# Shaping a nanobody against a response regulator domain

The target is a response regulatory domain-containing protein, possibly just one domain of it, and the binder is a 117-residue nanobody.

Target sequence: MIVDDHARFRAQAAELLRLERFSVVGTAETGAGGVELSRHLTPDLVLLDVALPDANGFDLVGAVHATGAAVVLTSSRSYHDYGTRVTDSGADGFISKAELTGEAIRSLLR

Starting nanobody: QVQLAESGGGLVQPGGSLRLSCSASGGSGRIHYSGWYRQAPGKQRELVASIITLPEPETNYADSVKGRFTISRDNVEKRVYLEMNNLKPEDTAVYYCNARSFRNEYWGQGTQVTVSS

Predicted complex (target, then binder):
Amino acid sequence: MIVDDHARFRAQAAELLRLERFSVVGTAETGAGGVELSRHLTPDLVLLDVALPDANGFDLVGAVHATGAAVVLTSSRSYHDYGTRVTDSGADGFISKAELTGEAIRSLLR
Amino acid sequence: QVQLAESGGGLVQPGGSLRLSCSASGGSGRIHYSGWYRQAPGKQRELVASIITLPEPETNYADSVKGRFTISRDNVEKRVYLEMNNLKPEDTAVYYCNARSFRNEYWGQGTQVTVSS
Repeated sequence: MIVDDHARFRAQAAELLRLERFSVVGTAETGAGGVELSRHLTPDLVLLDVALPDANGFDLVGAVHATGAAVVLTSSRSYHDYGTRVTDSGADGFISKAELTGEAIRSLLR
Repeated sequence: QVQLAESGGGLVQPGGSLRLSCSASGGSGRIHYSGWYRQAPGKQRELVASIITLPEPETNYADSVKGRFTISRDNVEKRVYLEMNNLKPEDTAVYYCNARSFRNEYWGQGTQVTVSS
């Protein structure tokens, strides 16, 4: 499942995930929509944008985890720009949008 | 911290059956891979059977056990099973449960399976 407010990125991420043999079960444009859809669909993995129109993705990790999903945060900024915030959120991983590749997706499962 | 414990090993005659169980305790663990490995004395540890959920659902078996062994998972009880039928002396080994989450890997302590003549 993909939670991001930018249609181009949602389409790009969905295509990369499908090429890596993931099933994209849904997408959401807001933090609140993403959490609600995760409760309904119970996905195994959520790509969660840090910068959402209604929320900070770091603050949503706990709510998405409660549905049983793993959370990988995505951002236009690099991991290092956030200091300890990625780790402190409890997210299962992080991929900058500039570094979103097939290899980055494959490495999530190692 | 996830901890894995195997059970169900023992001594069995050729052609017999055993069911191994692996329980997970501690931590929430978002497990996307579960597997059974075995190691005979003087040999390398080898994959016996695996279940994955990501990227897509798949089960895999070593050629030497296809048609005889069945892996299954109970997500409610957080258990993984290996049903072993038509056991052969070459199946004698220590069997290990393995589980993987994002960036973490867990191993059990192992259970002995001995197929005696």

Residues are numbered sequentially along each chain, not by an antibody scheme. The site on the target combines nonpolar residues (Phe22, Leu45, Ala70, and the helical pair Leu108 and Leu109) with charged loop residues (Arg21, Asp44 and Asp92).

None of these nanobodies has been made or assayed, so all structures and binding effects are computed. Each mutant carries replacements in the binder and is compared with the working design, the best one so far.

## The three loops at the target's surface

The Phe102→Ala mutant is predicted to bind far less strongly. In CDR3, the Phe102 ring rests against target Leu45, Ala70, Asp92, Leu108 and Leu109. With alanine there, the nanobody cannot be placed reliably, probably because a methyl group leaves this largely nonpolar patch uncovered.

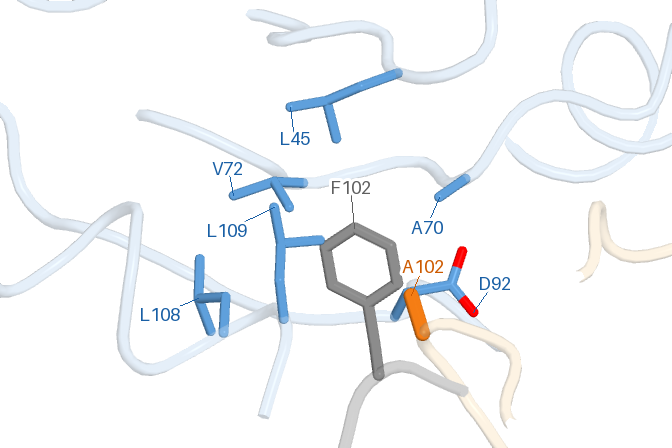
Phe102→Ala, with the old side chain gray, the new one orange, and target residues including Leu45 and Leu108 blue. Here and below, any dashes link polar atoms that lie close in one sampled model; some don't hold up in repeat predictions, and the text doesn't count them.

The mutant combining Arg30→Lys, His32→Lys and Phe102→Trp performs far worse in prediction than the working design. In CDR1, Arg30 lies along target His65, Ala69 and Ala70 and forms a salt bridge with target Asp92, while His32 touches target Leu109. The mutant's placement is uncertain. Tryptophan may be too bulky, but the lysines could also be responsible.

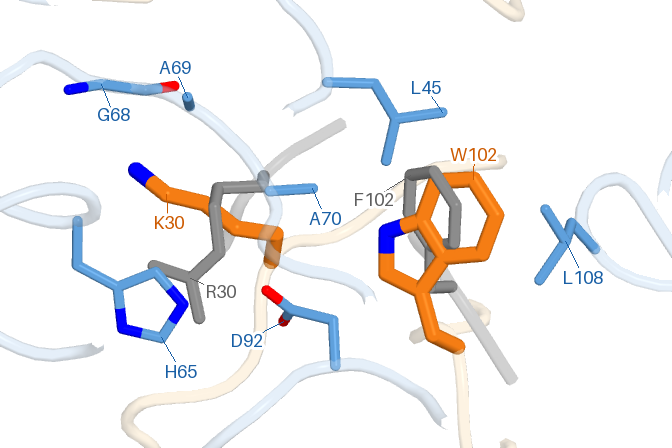
Phe102→Trp and Arg30→Lys near target His65, Ala70 and Asp92.

With Leu54→Asp, binding is expected to be greatly reduced. Leu54, in CDR2, nestles against target Phe22, Asp44 and Leu109, whereas aspartate yields no dependable complex. It likely gives up nonpolar contact while bringing a negative charge close to another.

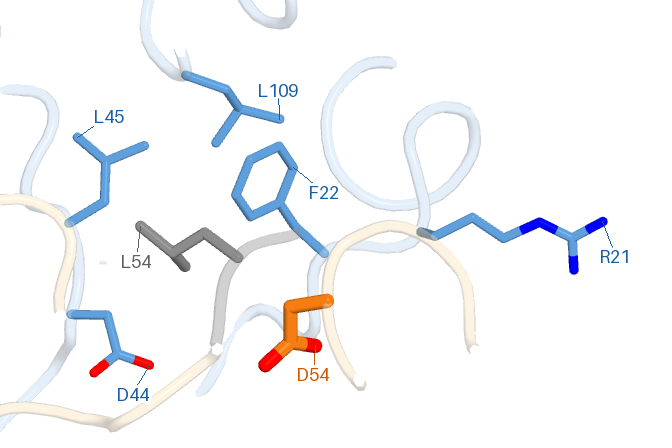
Leu54→Asp near target Phe22, Asp44 and Leu109.

Modeling suggests that with Arg30→Asp, His32→Arg and Arg103→Leu the binder loses much of its affinity. No clear binding mode emerges. Reversing the charge at binder position 30 could turn attraction to target Asp92 into repulsion, though that effect cannot be separated from the other two replacements.

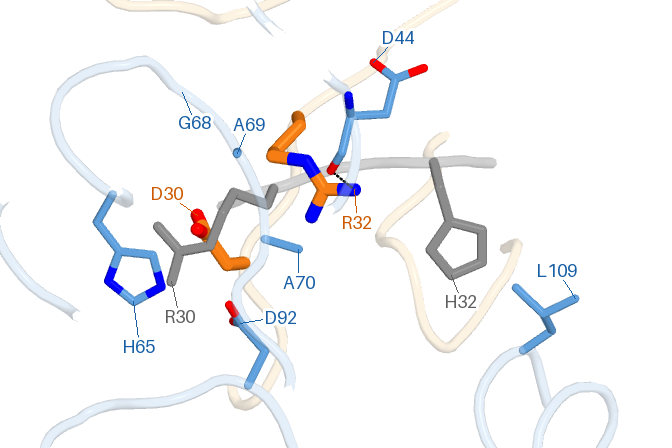
Arg30→Asp and His32→Arg near target Asp92 and Leu109.

Predicted binding after Phe102→Ile is improved, and this mutant becomes the working design. Isoleucine keeps only target Asp92 and Leu108 from the ring's partners. However, binder Pro55 now reaches target Leu109, and binder Arg103 gains a backbone-to-backbone hydrogen bond with target Leu108. A smaller but still substantial nonpolar side chain may let the loops settle closer.

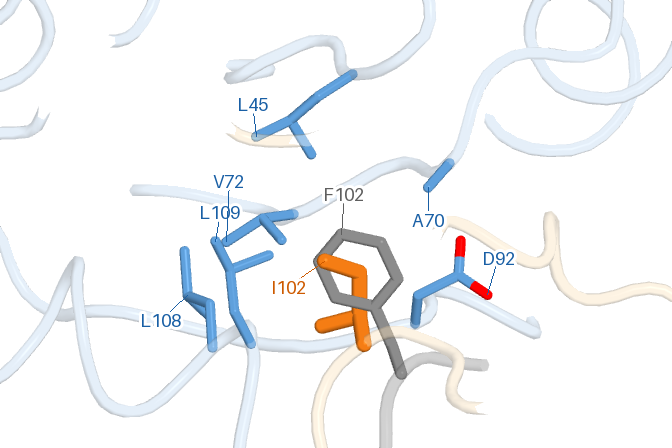
Phe102→Ile near target Ala70, Asp92 and Leu108.

## Around target Arg21 and Asp92

The Glu56→Leu mutant is predicted to bind about as strongly, and is not adopted. This CDR2 position loses its salt bridge with target Arg21 but still leans on that residue, suggesting that the charge pair adds little. Exposed salt bridges often do, since water competes for both partners.

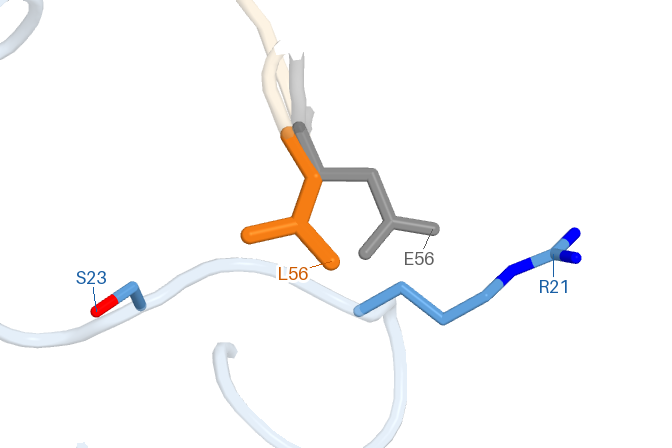
Glu56→Leu near target Arg21 and Ser23.

The Arg103→Asn mutant performs better in prediction than the working design and replaces it. Asparagine gives up arginine's packing against target Leu108, keeps the backbone hydrogen bond to it, and adds a hydrogen bond to the backbone of target Asp92. The short amide plausibly fastens CDR3 at a second point.

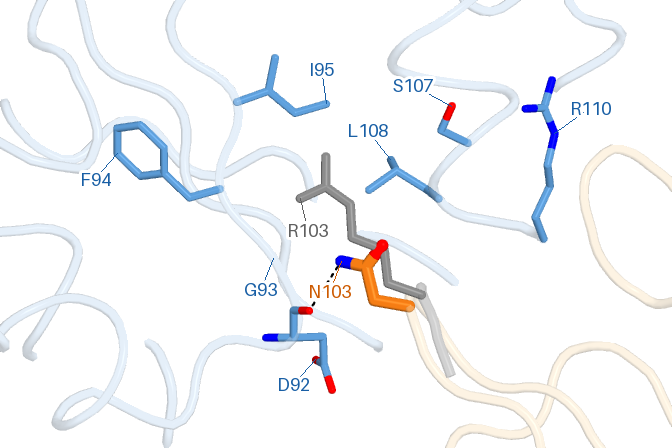
Arg103→Asn near target Asp92, Gly93 and Leu108.

With Leu54→Tyr, Glu56→Tyr and Asn103→Met, binding is expected to fall sharply. The binder loses position 54's contact with target Phe22, the salt bridge to target Arg21 and the hydrogen bond to target Asp92. New hydrogen bonds from binder Arg30 and His32 to the target backbone, at Gly68 and Leu109 respectively, apparently do not compensate.

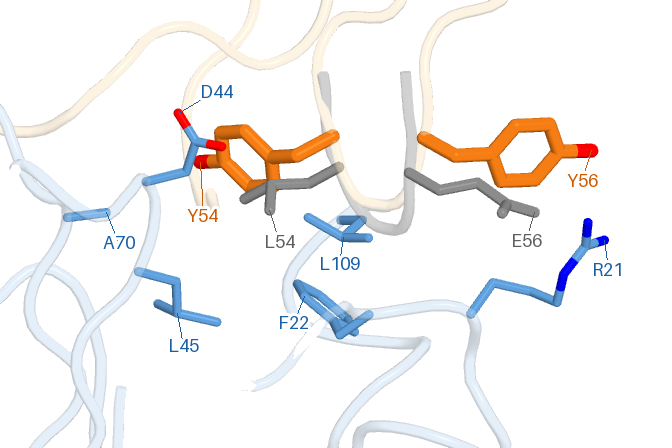
Leu54→Tyr and Glu56→Tyr near target Arg21, Phe22 and Asp44.

## The surfaces at target Leu108 and Phe22

Modeling suggests that Ile102→Gln costs a great deal of affinity. Isoleucine sits against target Asp92 and Leu108, while the glutamine mutant has no trustworthy placement. Burying an amide on a mostly nonpolar surface probably strips away its water without supplying new hydrogen bonds.

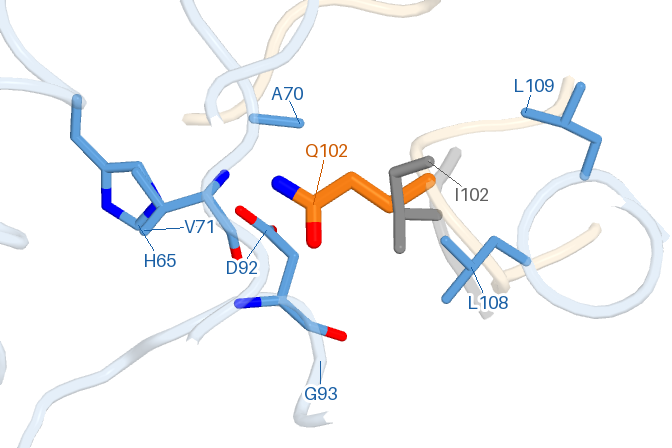
Ile102→Gln, overlaid on the earlier design's pose, near target Asp92 and Leu108.

Computed binding after Pro55→Leu, Glu56→Asp and Asn103→Tyr is much reduced. Binder Pro55 ordinarily touches target Arg21, Phe22 and Leu109, and its ring may stiffen CDR2. Losing it, shortening the neighboring acid or removing the CDR3 amide could each contribute, but the modeled complex is too uncertain to tell.

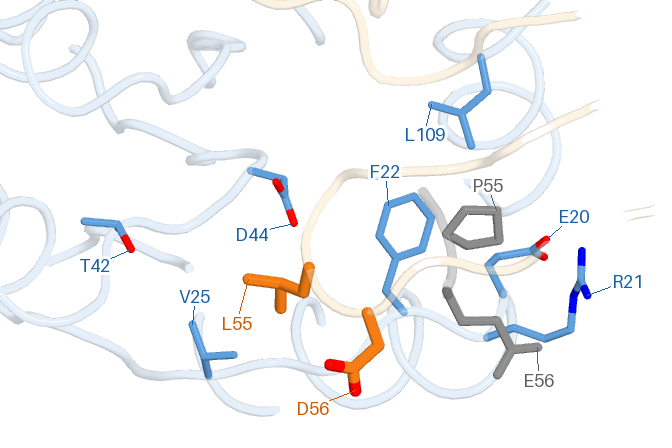
Pro55→Leu and Glu56→Asp, overlaid on the earlier pose, near target Arg21 and Phe22.

The mutant with Leu54→Tyr, Pro55→Glu and Ser101→Met is predicted to bind far less strongly. Both CDR2 residues covering target Phe22 change at once, and no convincing complex remains. They are likelier causes than binder Ser101, which only grazes target Leu108, although none is isolated here.

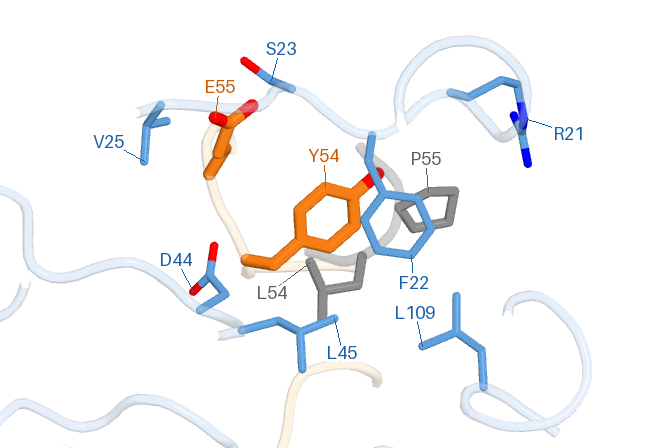
Pro55→Glu and Leu54→Tyr, overlaid on the earlier pose, near target Phe22 and Leu109.

## Around target Ala70 and Leu109

The Arg30→Lys mutant performs on par with the working design in prediction, so arginine stays. At this stage Arg30 touches target His65, Ala69 and Ala70 without a salt bridge. Lysine keeps target Ala70 and pairs with target Asp44, apparently an even trade.

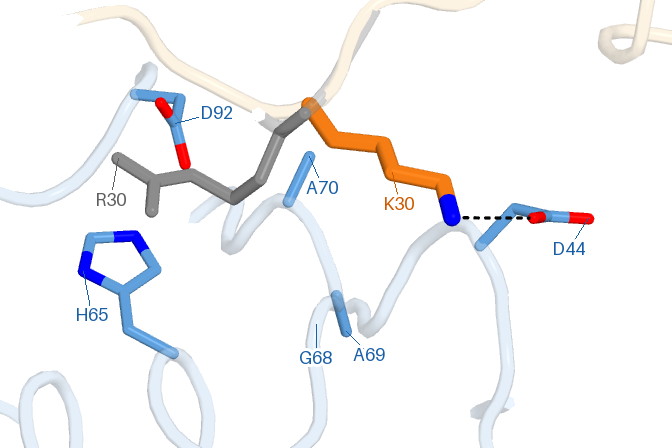
Arg30→Lys near target Asp44, His65 and Ala70.

With His32→Met, Pro55→Ile and Ser101→Trp, binding is expected to drop steeply. Binder His32 and Pro55 both meet target Leu109 beforehand, and the mutant's contacts cannot be established. Losing proline may again disturb CDR2, or the large tryptophan may crowd CDR3.

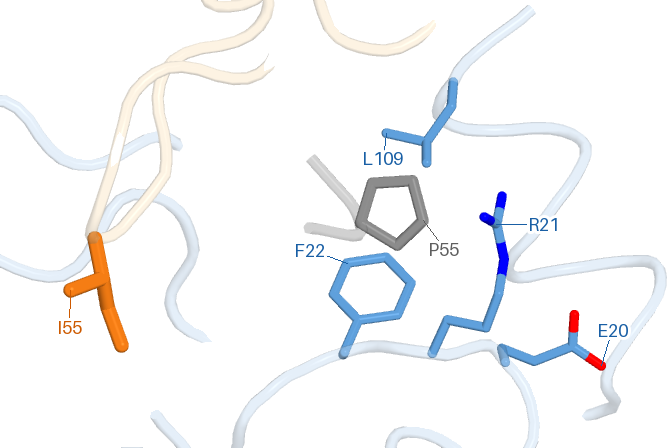
Pro55→Ile, overlaid on the earlier pose, near target Arg21, Phe22 and Leu109.

Modeling suggests a large loss of affinity upon Arg30→Gln, Ser101→Lys and Ile102→Phe. The ring reaches target Ala70, Val72 and Leu109 beyond isoleucine's partners, and binder Leu54 gains target Leu45. Yet Gln30 keeps only target Ala70, binder Asn103 loses its bond to target Asp92, and binder Pro55 and Glu56 stop packing against target Leu109 and Arg21, respectively. More contact at one spot can accompany a poorer fit overall.

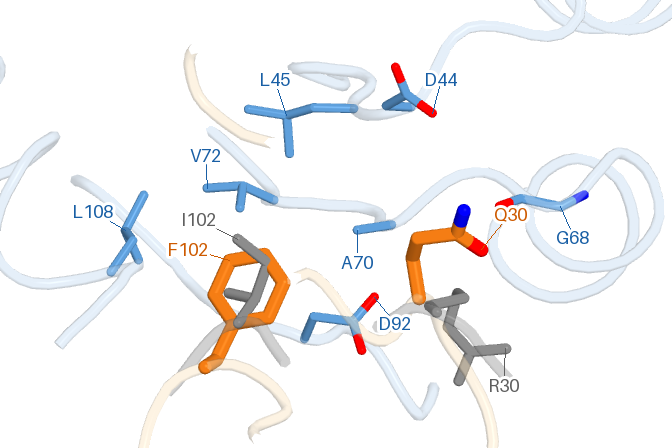
Ile102→Phe and Arg30→Gln near target Ala70, Val72 and Asp92.

Predicted binding after Ile102→Thr is greatly reduced. Isoleucine's fit against target Asp92 and Leu108 gives way to an ill-defined complex. Threonine branches at the same carbon but is smaller and carries a hydroxyl, so branching alone seems insufficient without nonpolar bulk.

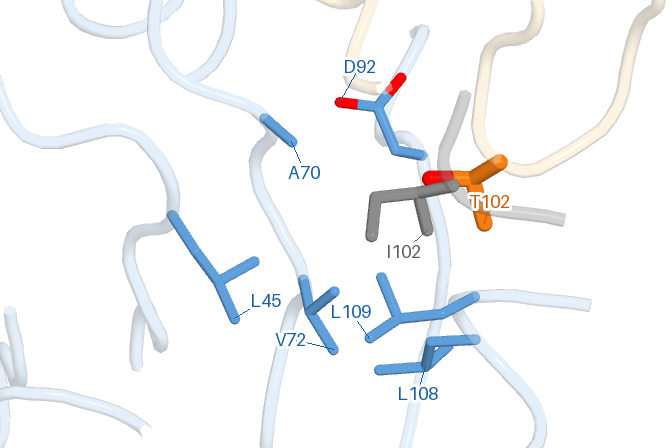
Ile102→Thr near target Leu45, Asp92 and Leu108.

## CDR2, CDR3 and their margins

The mutant with Ile52→Arg, Glu56→Leu and Arg100→Lys is predicted to bind more strongly, and all three replacements enter the working design. Binder position 52 has no steady target contact before or after, Leu56 leans on target Arg21 without the salt bridge, and Lys100 brushes target Arg110 as well as Leu109. These contacts do not explain the gain, and Glu56→Leu alone was neutral earlier.

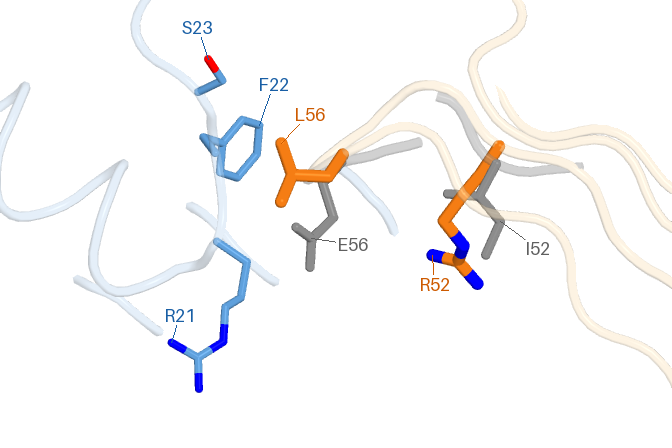
Glu56→Leu and Ile52→Arg, with target Arg21, Phe22 and Ser23.

The mutant carrying Leu54→Ile, Ile102→Thr and Asn103→Ser performs far worse in prediction than the working design. Binder Ile102 by now contacts target Leu45, Ala70, Asp92 and Leu108, whereas the mutant has no reliable placement. Threonine was damaging by itself and may suffice to explain this, leaving the other two effects unknown.

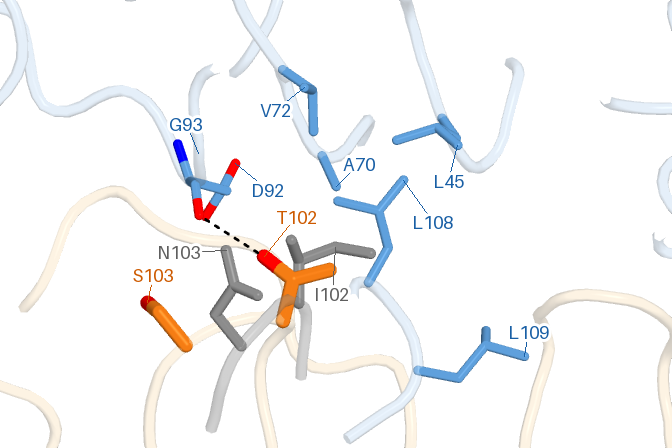
Ile102→Thr and Asn103→Ser near target Asp92 and Leu108.

With Asn103→Met, binding is expected to weaken. Methionine keeps the backbone hydrogen bond to target Leu108 and rests against that residue, but the bond to target Asp92 disappears, and binder Arg30 loses target Gly68. A well-placed polar contact seems worth more here than added nonpolar surface.

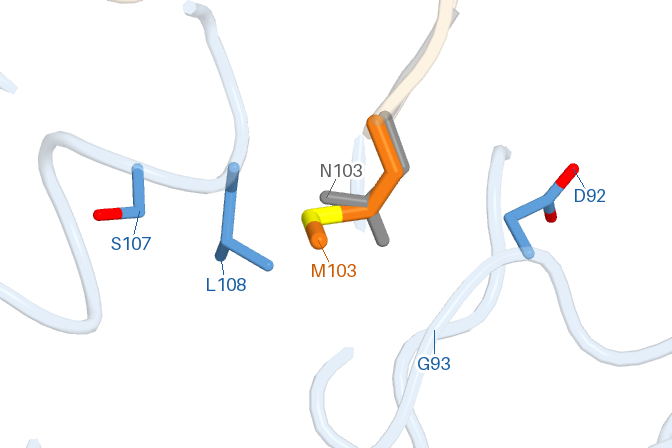
Asn103→Met near target Asp92, Gly93 and Leu108.

Modeling suggests that the binder loses affinity upon Lys100→Trp. Lysine only skims target Leu109 and Arg110, while tryptophan lies against that arginine. The firmer contact does not account for the loss, although a bulky ring might disturb the shape of CDR3.

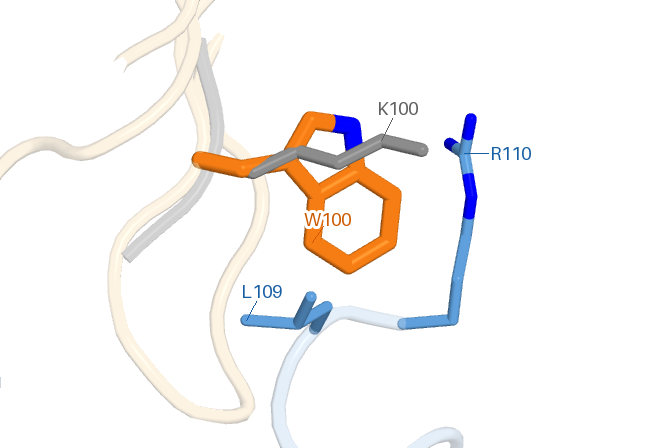
Lys100→Trp near target Leu109 and Arg110.

## The whole interface

The best design carries Ile52→Arg, Glu56→Leu, Arg100→Lys, Phe102→Ile and Arg103→Asn. It is predicted to bind far better than the starting nanobody, and its interface is modeled with confidence.

Final nanobody: QVQLAESGGGLVQPGGSLRLSCSASGGSGRIHYSGWYRQAPGKQRELVASIRTLPLPETNYADSVKGRFTISRDNVEKRVYLEMNNLKPEDTAVYYCNAKSINNEYWGQGTQVTVSS

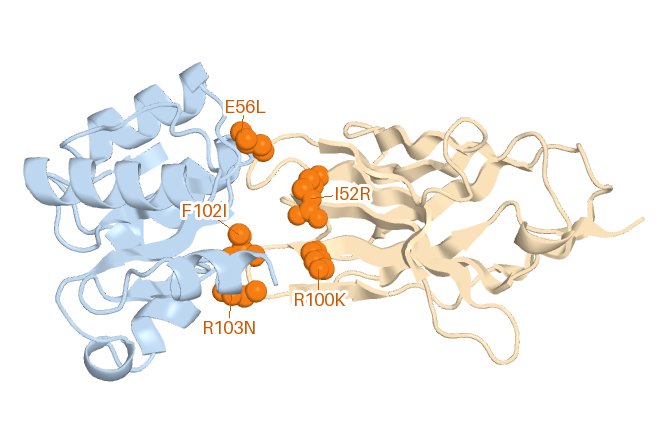
The final complex, with the target pale blue, the binder pale orange and side chains that differ from the start as orange spheres.

The predictions favor two nonpolar anchors on the binder. Position 102 does best with isoleucine against target Leu45, Ala70 and Leu108, while Leu54 and Pro55 cover target Phe22 and Leu109. At binder position 103 they favor asparagine, which ties CDR3 to the target backbone at Asp92 and Leu108.

Around this core, binder position 30 accepts arginine or lysine, position 56 accepts glutamate or leucine, and His32 remains against target Leu109. Binder Arg52 and Lys100 are supported only together with Leu56, and the case for keeping His32 and Pro55 rests on combined mutants.

On the binder, the predictions disfavor small or polar side chains at 102, aspartate at 54, methionine at 103 and tryptophan at 100. Overall, they favor moderately sized nonpolar anchors that leave CDR3 free to hydrogen-bond with the target's backbone.